# Fitting a minibinder to the aspartate carbamoyltransferase regulatory chain

A leucine on a helix, next to the edge of a β-sheet, is the landmark of this site on the aspartate carbamoyltransferase regulatory chain of *Methanocorpusculum labreanum*. The binder is a 64-residue miniprotein. Every complex described here is a computed model, and every outcome is a prediction drawn from such models rather than a measurement.

Target sequence: MVRAISDGIVISPIKNGTVIDHITPGEGLTVLRILGIRDGTNVTVIVASNVPSSRGGRKDMVKIENRELLKDEVDKIALVAPDATISIIRNFKVSVKKPVEVPKQIIGVIKCPNPNCITNTKEPVQSRFVVHPRGFRCQYCDSLISCEMDIGDYI

Starting binder: MPFEGKKIEKVTRKGSRLMILARNPDGSYSTFVFDTKKPLTVVAEFDTKKEALRLLKRADRVLQ

Predicted starting complex, target first:
């Protein structure tokens, strides 16, 4: 039986750019939000959501033409899609392919869920989170963003 | 040819953005989002119409 996705849109190889693969299903749009899209650029983005994964189950994938990612962008993606891989494409070939890595300390990225945290006040204090077995722990107020919560809501 | 073999069930145009819900021959649903100002394409496939509509609503929020 012919699959409808392959019939609907031909996803062409990219000459130069970035492929973010094995994104947690549903998080491809969050990755799109993190990266931002500017009007009138030659940066083209394709998001394929809820597609079959070679690792089993489903995944999202983002292809970005003519853009390589900054370290800060990769770190943010790692928070929402910790199993993702990033491939840098140059001249139609994979130049670099590596998994994302969640930083040990996450500074100024995550909004603390405790409205009374000093980082959510008018004081000039950046948020600081560390990786915890059950999620991410605020270093100021000990609040936990658990693995069951949507970390994308706090970025 | 992105819609060959599909039945288009809903088209929503919002400024530069075109959002399409289509039903596949096997009863699943495909969603398509195109934008002429932001060079973007979003494609997805879901077993249910409810899931497909949820993705379109989320994409609309992200692209505002």
């Amino acid at each position: 039986m012919v699959r409808a996705i392959s019939d609907g849109i031909v996803i062409s190889p990219i000459k130069n750019g970035t492929v973010i693969d094995h994104i947690t299903p549903g998080e491809g749009l969050t990755v799109l939000r993190i990266l931002g899209i500017r009007d009138g650029t030659n940066v083209t983005v394709i998001v394929a959501s809820n597609v079959p994964s070679s690792r089993g189950g489903r995944k999202d994938m983002v292809k970005i033409e003519n853009r390589e990612l900054l370290k800060d962008e990769v770190d943010k993606i790692a928070l929402v899609a910790p199993d993702a891989t990033i491939s840098i494409i140059r001249n139609f070939k994979v130049s670099v392919k590596k998994p994302v890595e969640v930083p040990k300390q996450i500074i100024g990225v995550i909004k603390c869920p405790n409205p009374n945290c000093i980082t959510n006040t008018k004081e000039p204090v950046q948020s600081r989170f560390v990786v915890h077995p059950r999620g991410f722990r605020c270093q100021y107020c000990d609040s936990l963003i658990s693995c069951e919560m949507d970390i994308g809501d706090y970025i | 040819m992105p819609f060959e073999g599909k039945k288009i069930e809903k088209v929503t145009r919002k400024g530069s953005r075109l959002m399409i819900l289509a039903r596949n021959p096997d009863g699943s649903y495909s969603t398509f989002v195109f934008d002429t100002k932001k060079p973007l394409t979003v494609v997805a496939e879901f077993d249910t119409k409810k899931e497909a509509l949820r993705l379109l609503k989320r994409a609309d929020r992200v692209l505002q």

The binder's fourth strand pairs with the target's sheet through backbone hydrogen bonds to target V45, V47 and S49, while its helix lies against target L29, L32 and R33. Each step edits the best binder so far, called the reference, and is compared with it.

## The pairing strand and its surroundings

The first step is V42->S, at a fourth-strand valine that rests against target L29 and V47. Predicted affinity falls. Serine only grazes target V47, and a small polar group probably leaves this hydrophobic patch poorly covered.

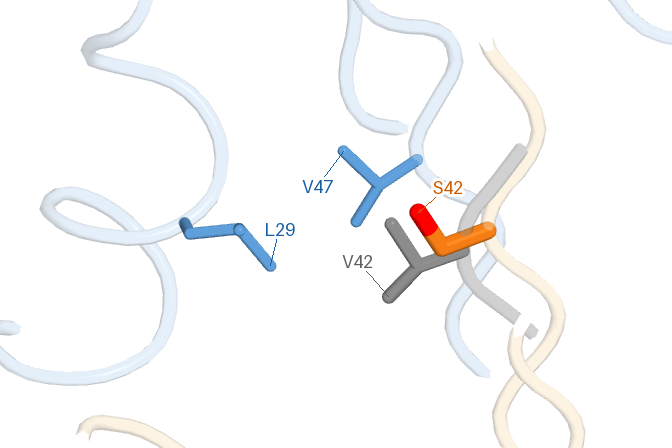
V42->S, with the old side chain in gray, the new one in orange, and target L29 and V47 in blue. Each close-up shows one of several predicted models, with close polar atoms joined by dashes; the text follows the consensus of the predictions, so the two can differ.

P2->K + F34->Y changes a loop proline with no lasting target contact and a third-strand phenylalanine that touches target I9. Predicted affinity is about the same, so the reference stays. Neither new residue holds a contact, which suggests that the one from binder F34 is dispensable.

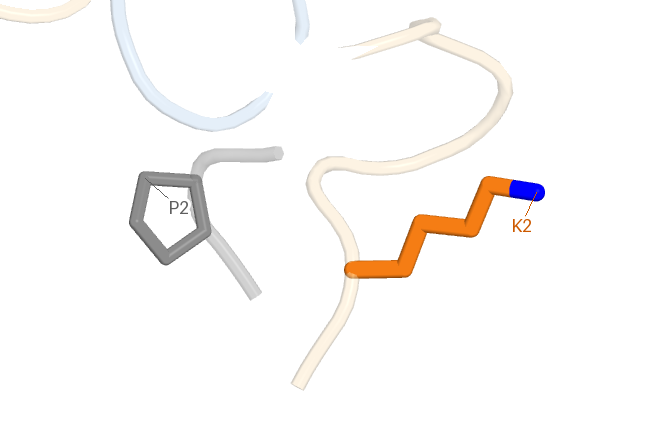
P2->K, with the old binder overlaid on the new pose and no target residue near enough to draw.

V42->I returns to the valine lying against target L29 and V47. Predicted affinity rises, and this design becomes the reference. Isoleucine meets the same partners, and its extra carbon probably fills the space better while keeping the β-branched shape that suits a strand.

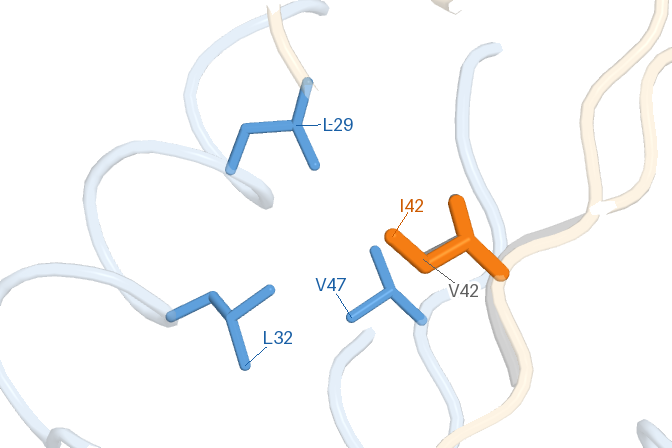
V42->I beside target L29, L32 and V47.

Farther along the strand, A44->Y replaces an alanine that sits against target S49. Predicted affinity falls sharply. The complex has no reliable modelled arrangement, so new contacts cannot be read; one plausible cause is that the ring has no room between the chains.

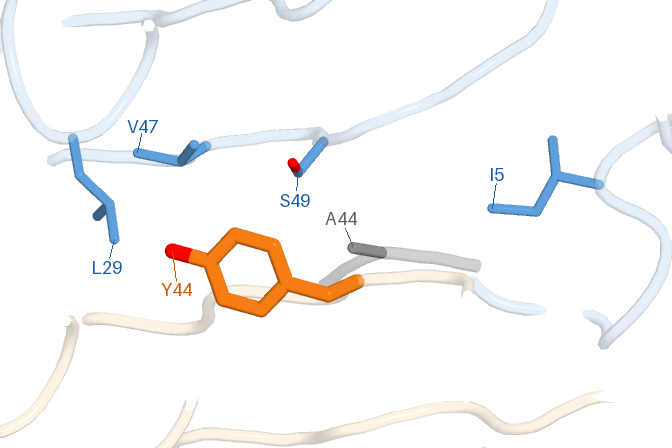
A44->Y with target I5, L29, V47 and S49.

T41->I alters a strand residue whose backbone hydrogen-bonds to target V45 and V47. There is little change in predicted affinity, and the edit is set aside. Isoleucine keeps those bonds and reaches target M1, V2 and I46, but the binder shifts and gives up packing elsewhere, perhaps cancelling the gain.

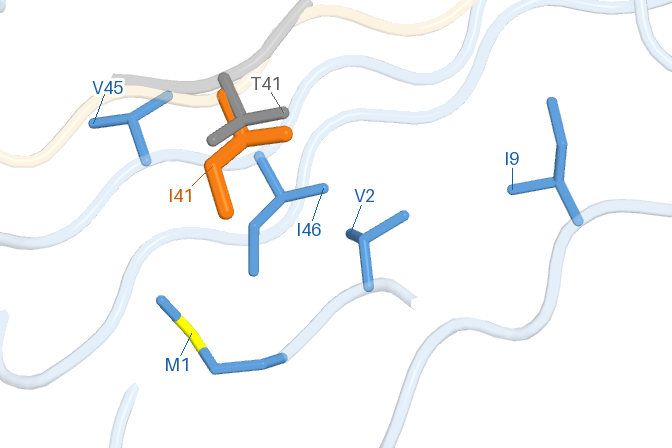
T41->I among target M1, V2, I9, V45 and I46.

## The helix and the ends of the pairing strand

In the loop before the strand, K38->R replaces a lysine that touches target I37 and forms a salt bridge with target D39. Predicted affinity holds level, and lysine stays. In a shifted pose, arginine lies against target I37 and R38 and hydrogen-bonds to their backbone, apparently an even trade.

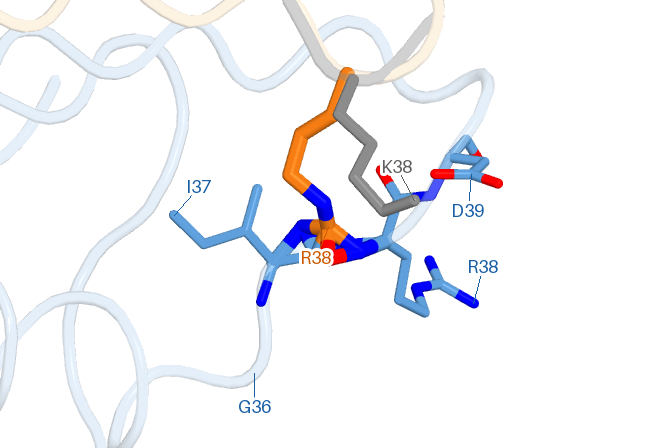
K38->R near target G36, I37, R38 and D39.

V62->D edits the binder's helix where it leans on target L32 and R33. The result is a large fall in predicted affinity. Aspartate just brushes target L29, the binder moves, and binder I42 loses its hold on that leucine. A charged group is costly to strip of water, which likely makes it a poor match for this nonpolar surface.

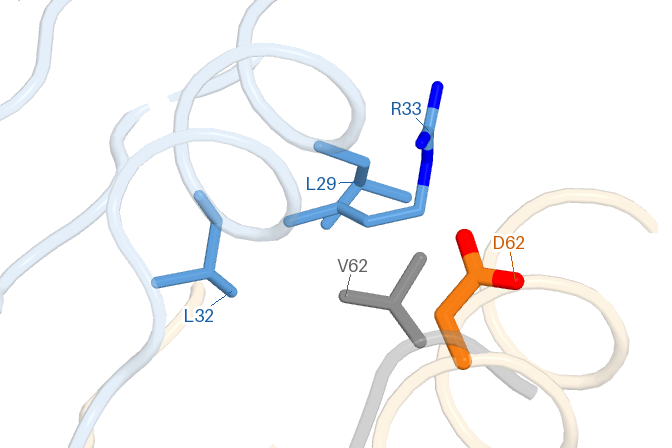
V62->D facing target L29, L32 and R33.

The next step, E45->K, reverses the charge of a strand residue that contacts target I5 and bonds through its backbone to target N50. Predicted affinity falls. Lysine keeps the backbone bond and lies against target D7 instead. A positive charge may be unwelcome near target R3, the glutamate's salt-bridge partner in the starting model.

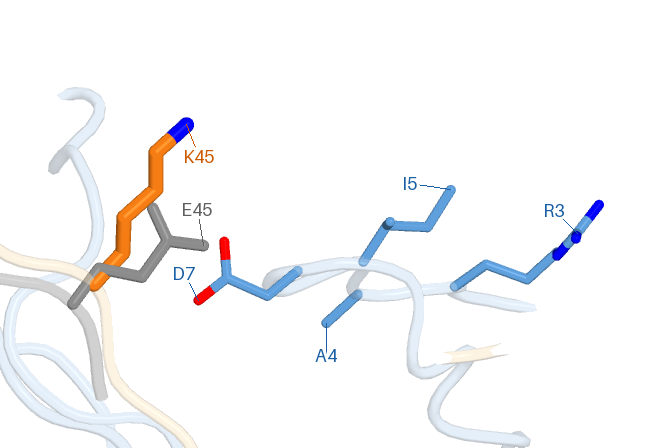
E45->K with target R3, A4, I5 and D7.

At the start of the strand, L40->W exchanges a leucine nestled against target L32 and V45. Here predicted affinity falls. Tryptophan reaches the same residues, so the contacts offer little explanation, though its rigid bulk may fit awkwardly between the target's helix and strand.

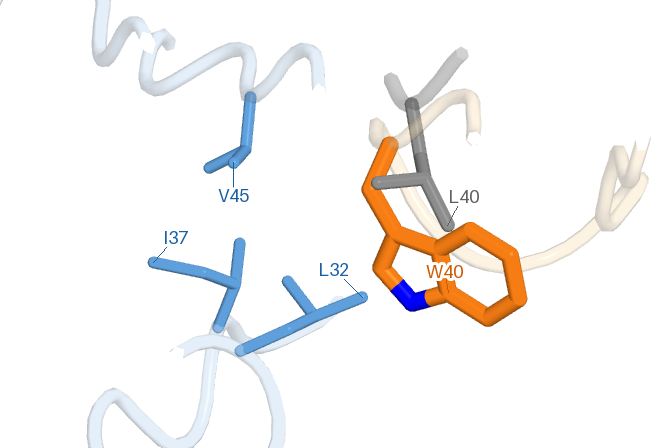
L40->W beside target L32, I37 and V45.

Just beyond the strand, D47->F replaces a loop aspartate that has no stable contact with the target. Predicted affinity falls steeply. The ring finds target S49 and N50, but the pose changes and binder P39 loses its backbone bond to target V45. New packing at one end of the strand seems to come at the expense of pairing at the other.

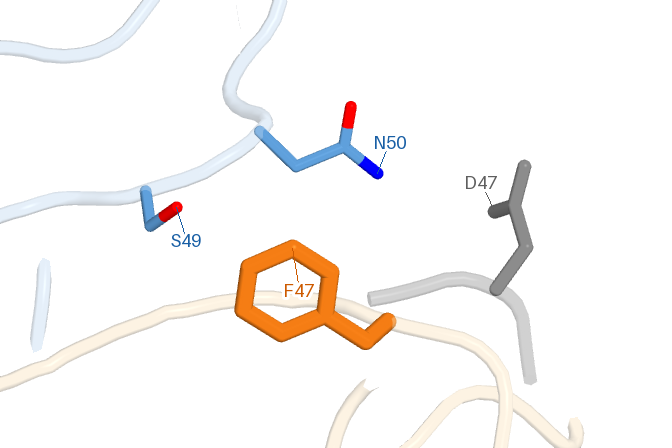
D47->F near target S49 and N50, with the old binder overlaid on the new pose.

## The amino terminus, the sheet and the connecting loop

M1->S changes the binder's first residue, which makes no persistent contact with the target. Predicted affinity rises slightly, and the edit joins V42->I in the reference. Serine has no regular partner either, so the contacts do not explain this small gain.

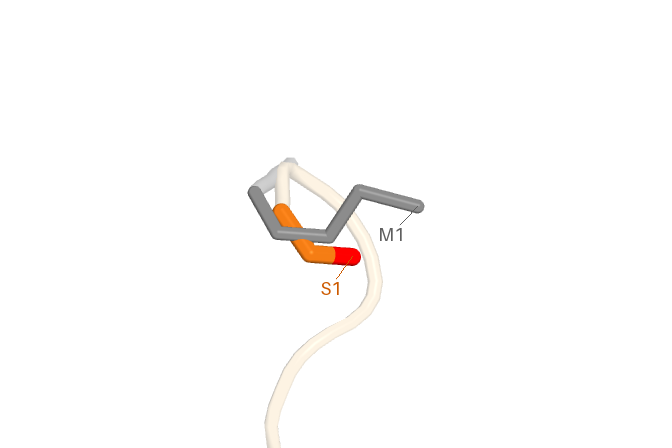
M1->S, with no target residue close enough to show.

L40->V + T41->I edits strand neighbors: the leucine touches target L32 and V45, and the threonine's backbone pairs with target V45 and V47. Predicted affinity rises, and both edits are carried forward. Valine contacts target L32, I37 and V45, while isoleucine keeps the pairing and adds target I46. The binder resettles, with its K38 trading the salt bridge for hydrogen bonds to target R38 and T41.

Since T41->I made little difference alone, the gain may come from the smaller residue at position 40 or from the combination. L40->V is not tried by itself, so these readings cannot be separated.

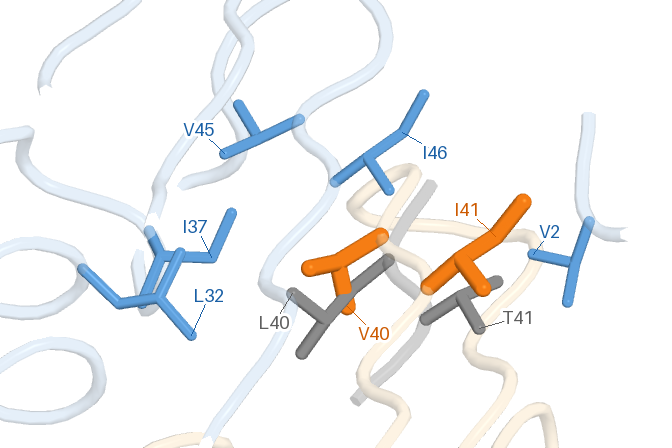
L40->V + T41->I with target V2, L32, I37, V45 and I46.

P2->L replaces a proline that now skims target V2 and A4. Predicted affinity hardly moves, and the reference is unchanged. Leucine settles against target S6 and I9, but the pose shifts and binder K38 loses some of its hydrogen bonds, which may offset the added packing.

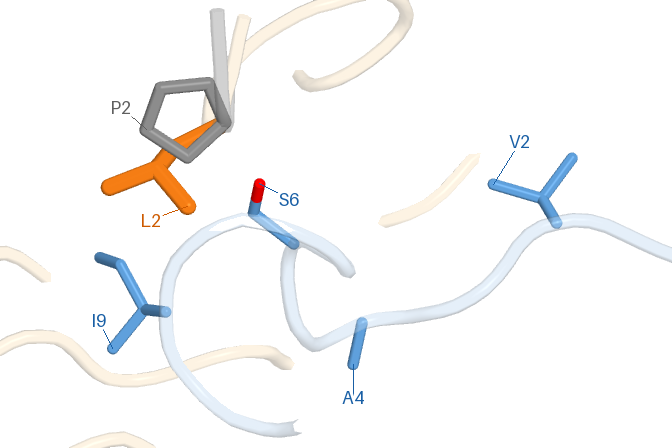
P2->L near target V2, A4, S6 and I9.

K38->L swaps out that loop lysine, which touches target I37 and hydrogen-bonds to target R38 and T41. With predicted affinity about equal, the edit is not kept. Leucine contacts target I37 and D39 and retains a backbone bond to target T41. Together with the arginine result, this suggests that the position needs no particular charge.

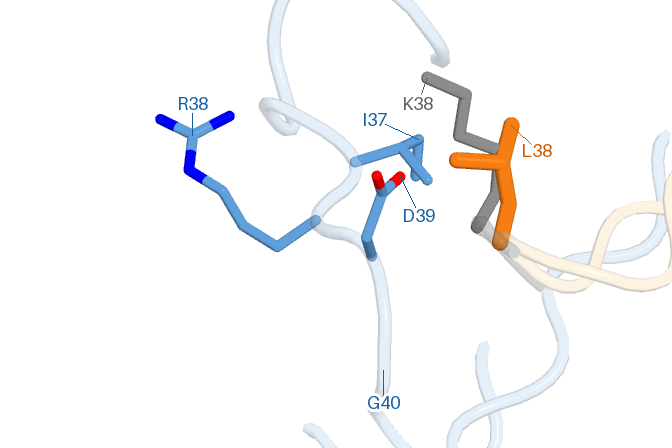
K38->L beside target I37, R38, D39 and G40.

On the third strand, F32->W enlarges a ring that rests on target I9. Predicted affinity is essentially unchanged, so phenylalanine remains. Tryptophan makes no consistent contact, but binder I41 now reaches target I9 and may compensate.

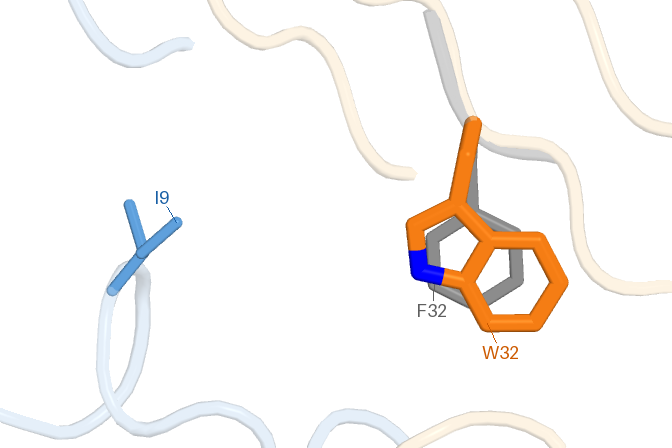
F32->W with target I9.

P39->H changes the loop proline that lies on target V43 and T44 and pairs with the backbone of target V45. Predicted affinity neither rises nor falls appreciably, and the reference stands. Histidine gives up the packing, bonds to the backbone of target T41 and preserves the pairing, which may matter more here than the side chain does.

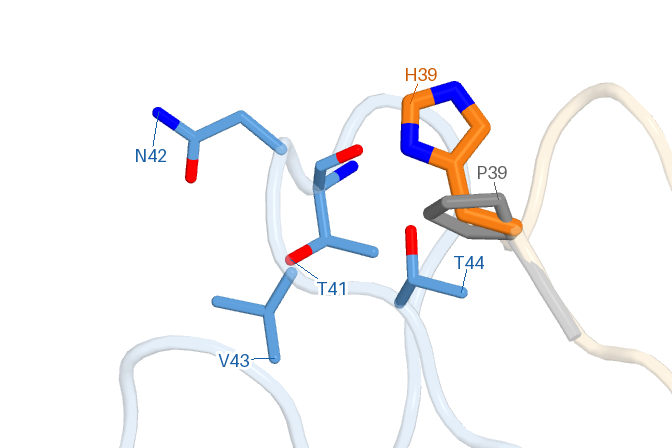
P39->H alongside target T41, N42, V43 and T44.

## The middle of the pairing strand

V43->L lengthens a valine surrounded by target V2, I9, I11 and A48, whose backbone bonds to target V47 and S49. Predicted affinity falls. The backbone bonds survive, but the binder shifts and leucine packs only against target I9. This recess appears to suit the more compact valine.

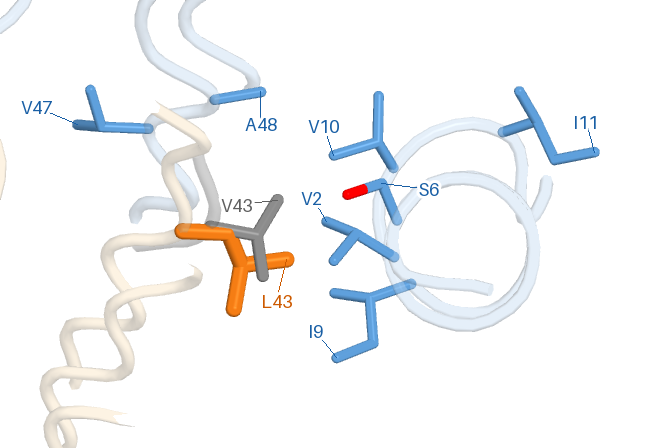
V43->L among target V2, I9, I11, V47 and A48.

V43->M + F46->S changes the same valine along with a strand phenylalanine that covers target N50. Predicted affinity falls with this pair. Methionine reaches target I9 and I11 but not V2 or A48, and serine scarcely meets target N50. Lost packing at either position could be responsible.

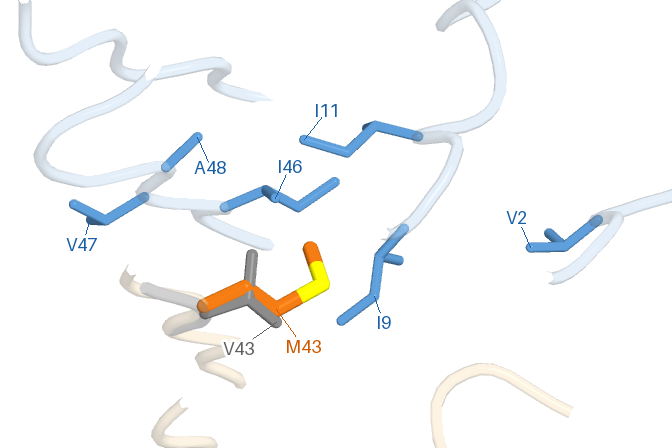
V43->M with target V2, I9, I11, I46, V47 and A48.

I41->N replaces the isoleucine that lies against target I46 and pairs with target V45 and V47. The outcome is a fall in predicted affinity. Asparagine keeps the pairing but touches target V2 in place of I46. Because threonine and isoleucine performed alike earlier, the loss of their strand-favoring β-branch may matter more than polarity does.

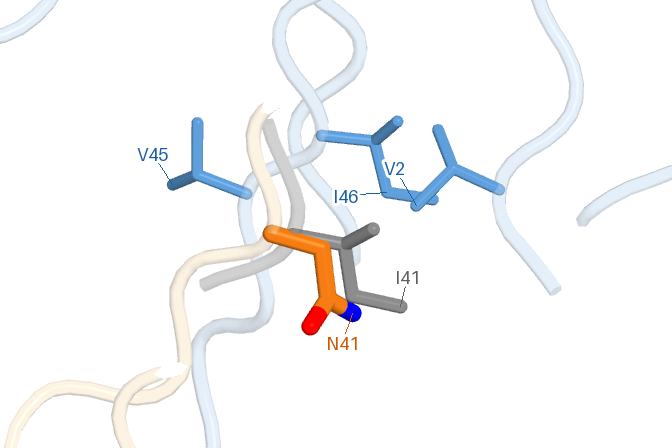
I41->N beside target V2, V45 and I46.

## The whole interface

The best design carries M1->S + L40->V + T41->I + V42->I. Its predicted affinity is far above that of the start, and its interface is modelled with confidence.

Final binder: SPFEGKKIEKVTRKGSRLMILARNPDGSYSTFVFDTKKPVIIVAEFDTKKEALRLLKRADRVLQ

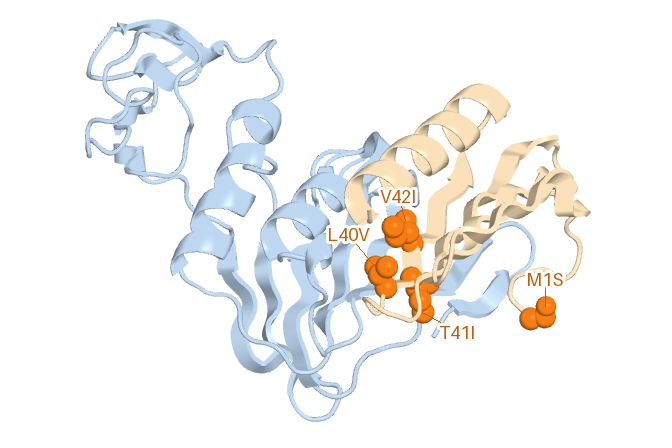
The final complex, with the target in pale blue, the binder in pale orange, and side chains that differ from the start as orange spheres.

The predictions favor a binder that pairs its backbone with target V45, V47 and S49 and lines that strand with β-branched, nonpolar side chains. Binder position 42 does best with isoleucine against target L29, L32 and V47, and position 43 with valine against target V2, I9, I11 and A48. Valine at 40 and isoleucine at 41 are favored as a pair. Around this core, the models support keeping the binder's small A44, its acidic E45 and D47, and its nonpolar V62.

Binder positions 2, 32, 34, 38 and 39 tolerate the replacements tried without benefiting from them. The predictions argue against large aromatic rings at binder positions 40, 44 and 47, longer side chains at 43, asparagine at 41, serine at 42, a positive charge at 45 and a negative charge at 62.